Fitting a helical minibinder to an Entamoeba thioredoxin

A binder that lies against a β-strand faces a mixed chemical problem: it must cover greasy side chains while offering hydrogen bonds to the polar groups it shields from water. The site on our target, a putative thioredoxin from Entamoeba, also has charged residues around it. All effects on binding described here, and all structures, are computed rather than measured.

Target sequence: MEIKEQQEFLNTISNGRTIVFYHSSSCPSCRSIEPFFDEQVKLCQNEQLQFLKVNITDFPEIAQENNIRSVPTFVSYVNGVSTKRFTGAYRDEVERMISKNIKMLNE

Starting binder, 71 residues: SIEEVERIIRDYADDPEQLVEILRNNARLLLRQGIFRQAGRFILDIMIENGYFEAARRLRELVREVLRRAQ

A model of the two together, with the target as the first chain:
């Protein structure tokens, strides 16, 4: 889900496990990885793992608060606490982040 | 709550670099909730118990920096 308001971001990350894809409109590598991320989201239509997209140009306050300095950046959150992040258009890192969060949901 | 944060921290007890990043990236949240020092101490104890002494040094530096800025 591409957020349209800061409150959507805050409400979503505050409960449960969420993976956030931080991107910008002027980011070619973001466009390169986005179809893969979207496919992973569809494969994980498990409401226990939530997915958001945040355009950092549209939401500079979110980017600043979460110390997002470059895009693409992927961050996982548990009940509002950021746990893991990586920067770069790396499909294997996206898969690993998703797999780890699903595994932790089952533990 | 501090108990909830401690549970999350335990999930990464075998990754000292990740623990430093968790404290760094959540410092403002933890300060607002009044539990930053407690969370930092909990991570430090894990690092010392596991022999992560270089990471413990970096953690202490981070704590000092965050508290200095908060004043």
């Amino acid at each position: 889900m591409e957020i349209k308001e800061q409150q959507e971001f805050l409400n979503t990350i505050s409960n449960g496990r969420t993976i956030v894809f931080y991107h910008s409109s002027s980011c070619p590598s973001c466009r390169s990885i986005e179809p893969f991320f979207d496919e992973q989201v569809k494969l994980c239509q498990n409401e226990q793992l939530q997915f958001l997209k945040v355009n950092i140009t549209d939401f500079p306050e979110i980017a600043q608060e979460n110390n997002i300095r470059s895009v693409p950046t992927f961050v996982s959150y548990v009940n509002g606490v950021s746990t893991k992040r990586f920067t770069g258009a790396y499909r294997d890192e996206v898969e690993r982040m998703i797999s780890k969060n699903i595994k932790m949901l089952n533990e | 709550s501090i108990e909830e944060v401690e549970r999350i921290i335990r999930d990464y007890a075998d990754d000292p670099e990740q623990l430093v990043e968790i404290l760094r990236n959540n410092a403002r949240l933890l300060l607002r909730q009044g539990i930053f020092r407690q969370a930092g101490r909990f991570i430090l104890d894990i690092m010392i118990e596991n022999g992560y002494f270089e990471a413990a040094r970096r953690l202490r530096e981070l704590v000092r920096e965050v508290l200095r800025r908060a004043q």

The binder's first two helices rest on and around the target strand running from V81 to R85. Each variant is compared with the parent sequence, the best design so far.

1. Is E4A+N25F tolerated without loss of affinity? Result: Yes, and predicted affinity even improves. Binder A4 gives up the glutamate's hydrogen bond and packing with target N79. Binder F25 keeps the asparagine's contact with target R85 and adds target N67. An aromatic ring suits arginine's flat end, although neither mutation can be credited separately. Both carry forward.

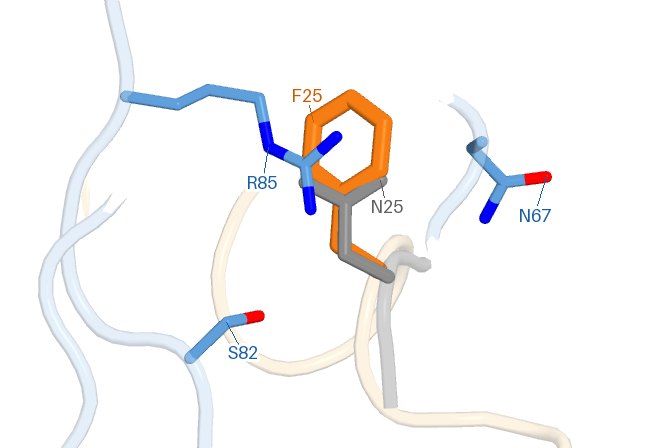
N25F, with the old side chain gray, the new one orange, and target N67, S82 and R85 blue. Throughout, dashed lines are the polar contacts of just the one model drawn; the discussion ignores those that don't recur across predictions.

2. Is L29P likely to strengthen binding? Result: No, it is predicted to weaken it. Binder L29 rests against target V81, whereas the variant cannot be placed reliably on the target. Proline lacks a backbone NH and probably distorts helix 2. Leucine stays.

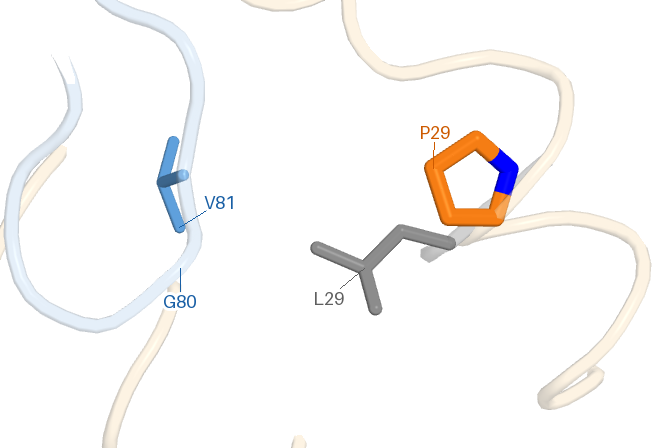
L29P beside target G80 and V81.

3. Pick the right word for the Q18N variant's binding: stronger or weaker? Result: Stronger, by a large predicted margin. Binder N18 keeps the hydrogen bond to the backbone of target T83 but stops leaning on target K84. Binder Y12 gains a hydrogen bond to target T83, and binder D15 a salt bridge to target K84. The shorter amide may seat the binder better, outweighing a lost salt bridge (binder R32 to target E65) and a new approach of like charges (binder D11 and target E107). Q18N carries forward.

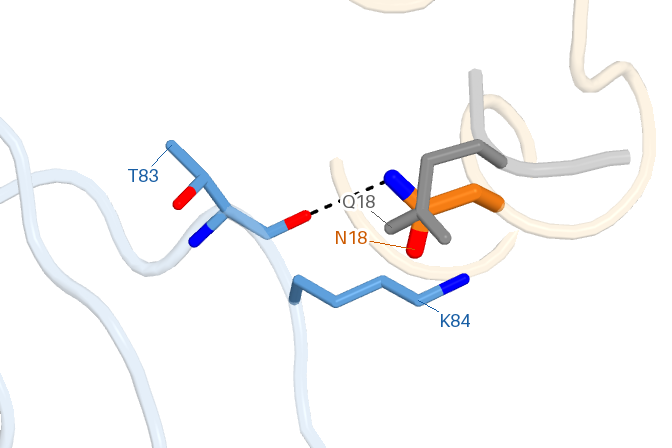
Q18N with target T83 and K84.

4. Is D11L tolerated without loss of affinity? Result: No, much predicted affinity is lost. Binder D11 forms a salt bridge with target R17 and contacts target M104, while leucine only grazes them. Those losses apparently outweigh removing the charge near target E107 and restoring binder R32's bridge to target E65. Aspartate stays.

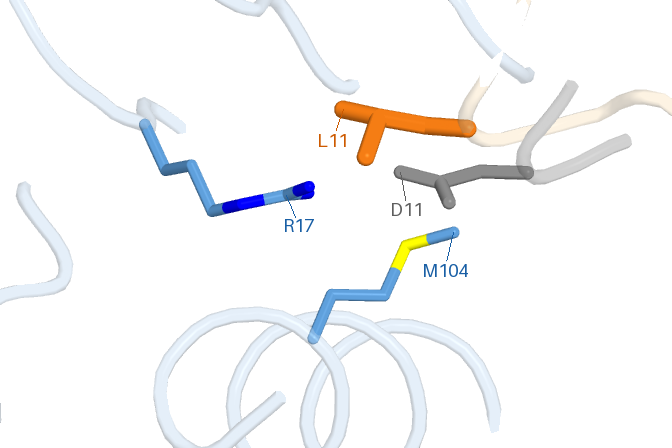
D11L with target R17 and M104.

5. Is I22N likely to strengthen binding? Result: No, modelled binding is far weaker. Binder I22 sits against target T83, and with asparagine no dependable binding arrangement emerges. A polar amide is probably a poor substitute for hydrocarbon in the middle of the interface. Isoleucine stays.

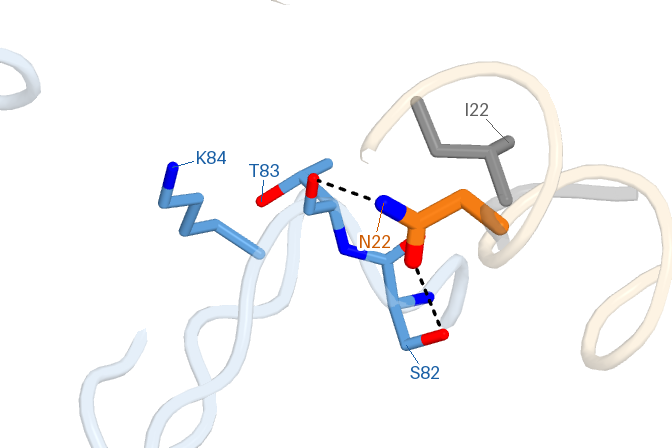
I22N with target S82, T83 and K84.

6. Is the Y12D variant's binding stronger or weaker? Result: Much weaker, the prediction says. Binder Y12 hydrogen-bonds to target T83 and lies across target T83, K100 and M104. Aspartate offers only a salt bridge to target K100. Although binder I8 now reaches target T83, a charge pair seems unable to replace the ring's broad coverage. Tyrosine stays.

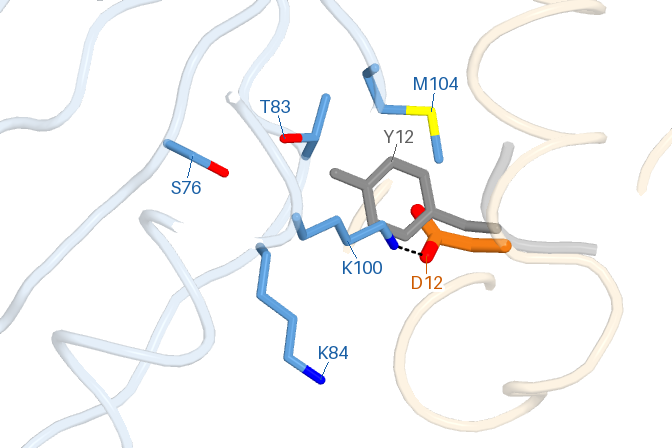
Y12D among target S76, T83, K84, K100 and M104.

7. Is Q38S tolerated without loss of affinity? Result: Yes, with predicted affinity about unchanged. Neither side chain at this helix 3 position makes lasting contact with the target, which probably explains the indifference. The parent sequence stands.

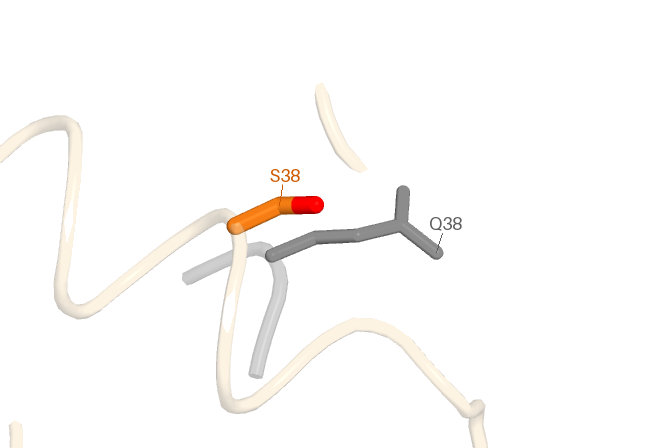
Q38S, with no target residue near enough to draw.

8. Is D15W+N26L likely to strengthen binding? Result: No, it is expected to weaken it greatly. In the parent sequence, loop residue D15 pairs with target K84, while N26 touches target V81 and hydrogen-bonds to both backbone and side chain of target S82. The variant has no convincing docked position. Neither replacement can reproduce those polar bonds, so either could be responsible. Both are dropped.

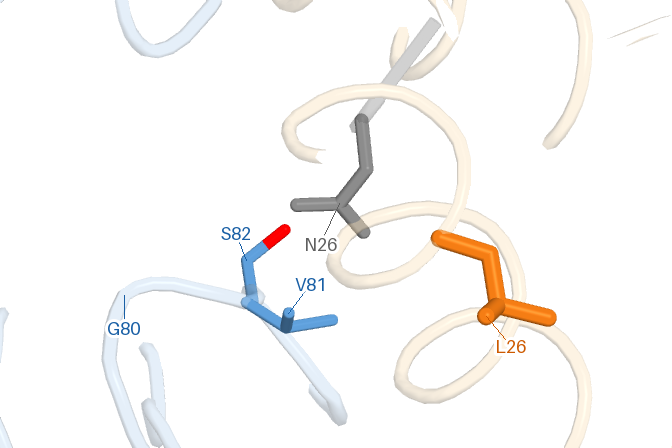
N26L, overlaid on the parent's pose, with target G80, V81 and S82.

9. Pick the word for N18T+I22L+M47L: stronger or weaker? Result: Weaker, as computed. Binder position 18 trades its hydrogen bond to the backbone of target T83 for bonding and packing with target K84. Binder position 22 shifts from target T83 to V81, and position 47 stays out of contact. Loosening the hold on target T83 is a plausible cause, but the mutations are not separated. None is kept.

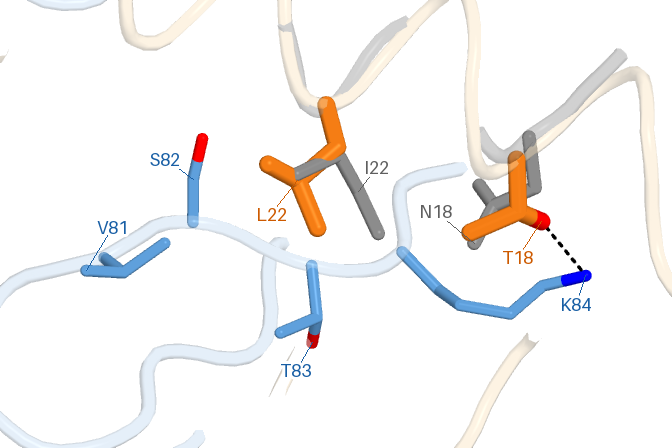
N18T+I22L along target V81, S82, T83 and K84.

10. Is L30F tolerated without loss of affinity? Result: Yes, and modelled affinity even rises. Binder L30, in helix 2, has no persistent target contact, but phenylalanine reaches target V81. The larger ring probably helps bury that valine, and binder D11 also no longer sits close to target E107. L30F carries forward.

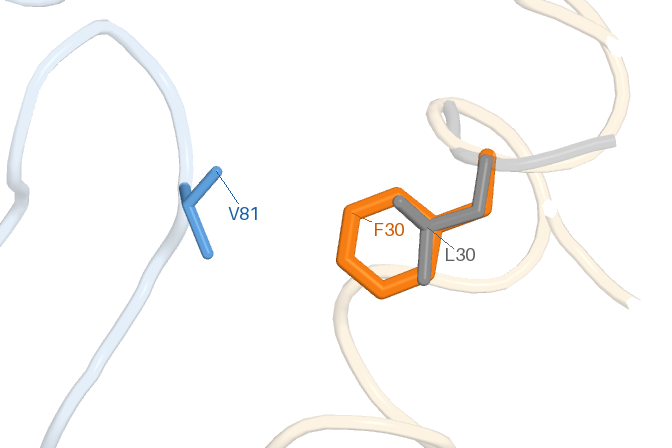
L30F beside target V81.

11. Is N26S likely to strengthen binding? Result: No, predicted binding falls sharply. Binder S26 retains the hydrogen bond to the backbone of target S82 but loses the bond to its side chain and the packing against target V81 and S82. Asparagine's amide can donate and accept at separate atoms, a span that serine probably cannot match. Asparagine stays.

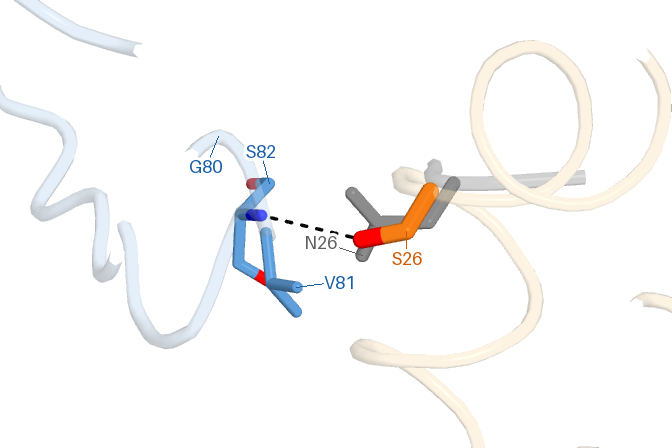
N26S with target G80, V81 and S82.

12. Is the S1M variant's binding stronger or weaker? Result: Far weaker, as modelled. Binder S1 has no stable target partner, and methionine merely brushes target V81. Binder D11 gains a backbone hydrogen bond with target K100, while binder N26 loses its bond to the side chain of target S82. That loss may matter, but the terminal contact itself does not explain so large a drop. Serine stays.

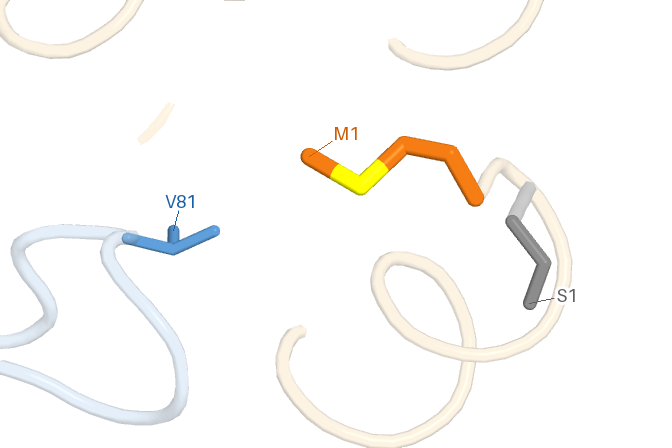
S1M with target V81.

13. Is A4L+M47L+E54D tolerated without loss of affinity? Result: Yes, and computed affinity improves. Binder L4 reaches target N79, which alanine does not, while binder positions 47 and 54 remain off the interface. Binder I8 adds contact with target T83, and binder Y12 loses its hydrogen bond there. Binder D11 gains a backbone hydrogen bond with target K100 but again approaches target E107. Fuller packing along helix 1 may explain the gain, though no mutation is isolated. All three carry forward.

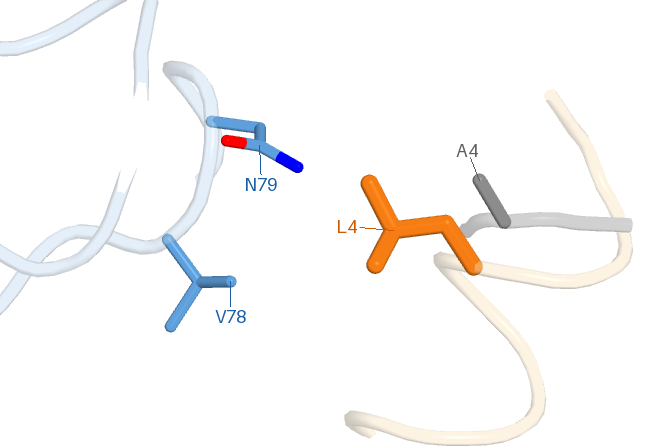
A4L beside target V78 and N79.

14. Is D15Y+E21W+N26A likely to strengthen binding? Result: No, it is predicted to weaken it severely. The variant finds no reliable placement. It removes the groups with which binder D15 and N26 hold target K84 and S82, and adds bulk at the previously uninvolved binder position 21. Given N26S, losing the amide is a reasonable suspect, though the other mutations may contribute. The parent sequence stands.

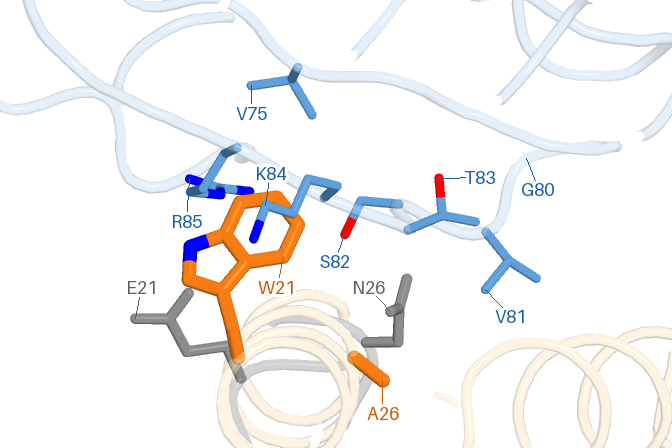
E21W+N26A, overlaid on the parent's pose, with target V75 and G80 through R85.

15. Pick the word for Q33A+R41Q: stronger or weaker? Result: Neither; predicted binding is about equal. Binder positions 33, in helix 2, and 41, in helix 3, engage no target residue consistently before or after, so their chemistry probably matters little here. Neither mutation is kept.

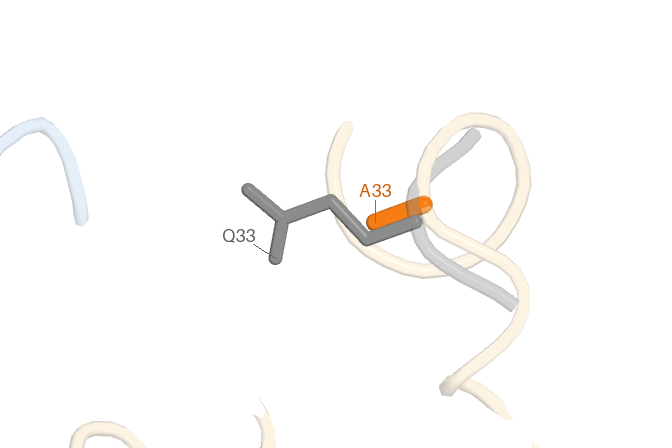
Q33A, with no target residue within drawing range.

16. Is F30Y tolerated without loss of affinity? Result: No, the predicted loss is large. Both binder rings lie against target V81, so the contacts do not explain the difference. One possibility is that the added hydroxyl loses water without finding a partner. Phenylalanine stays.

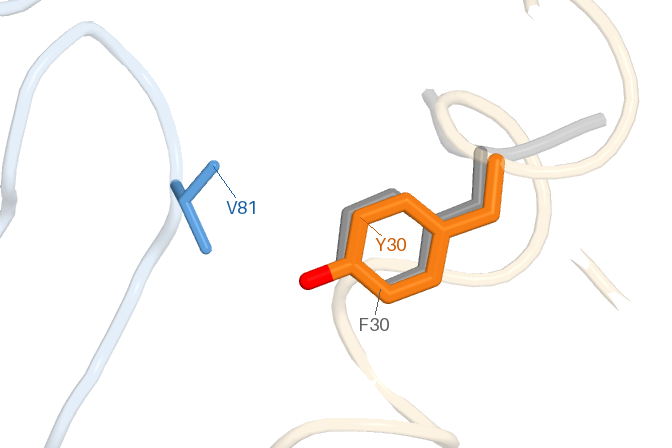
F30Y beside target V81.

17. Is E17D+Q38S+F42K likely to strengthen binding? Result: No, it is expected to be about neutral. None of these binder positions holds onto the target in either form. Binder I8 loses contact with target V78, at little apparent cost. The parent sequence stands.

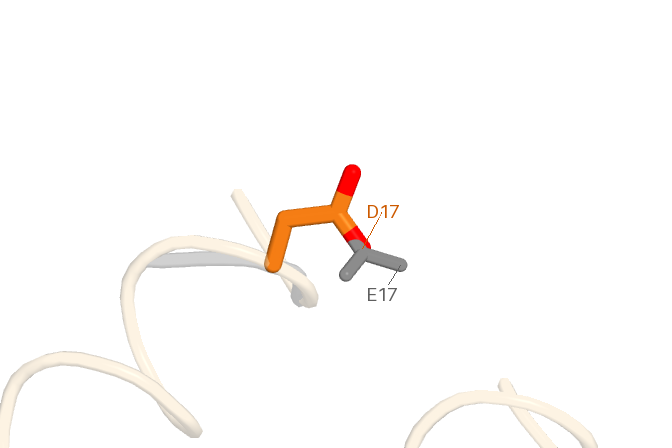
Binder mutation E17D, with no target residue close enough to show.

The best design is variant 13, which differs from the start by E4L+Q18N+N25F+L30F+M47L+E54D. It is predicted to bind far better than the starting binder, and its interface is modelled with confidence.

Final sequence: SIELVERIIRDYADDPENLVEILRFNARLFLRQGIFRQAGRFILDILIENGYFDAARRLRELVREVLRRAQ

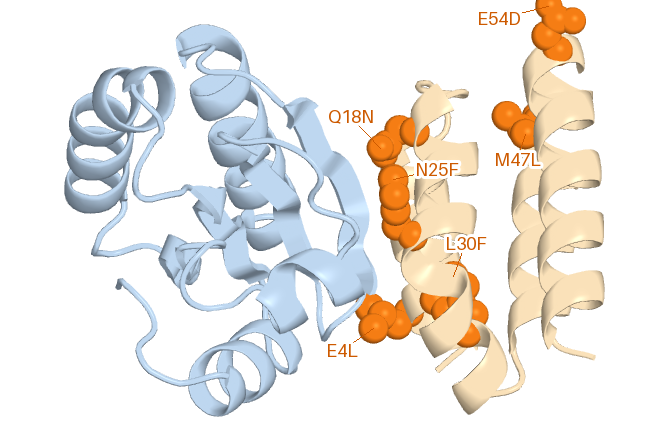
The final complex, with the target pale blue, the binder pale orange, and side chains that differ from the start as orange spheres.

The predictions favor a binder that grips the target strand with well-fitted amides: binder N18 on the backbone of target T83, and binder N26 on the backbone and side chain of target S82. Around these they favor nonpolar cover, with binder I22 on target T83, binder L29 and F30 on target V81, and the ring of binder Y12 spanning target T83, K100 and M104. Aspartate is preferred over leucine at binder position 11. Binder D15 pairing with target K84, L4 against target N79 and F25 against target R85 also belong to the favored interface, though none is tested alone.

The predictions discourage proline at binder position 29, small polar residues at 12 or 22, replacing the amide at 26, tyrosine at 30 and methionine at 1. Variants that change only positions away from the interface make little predicted difference.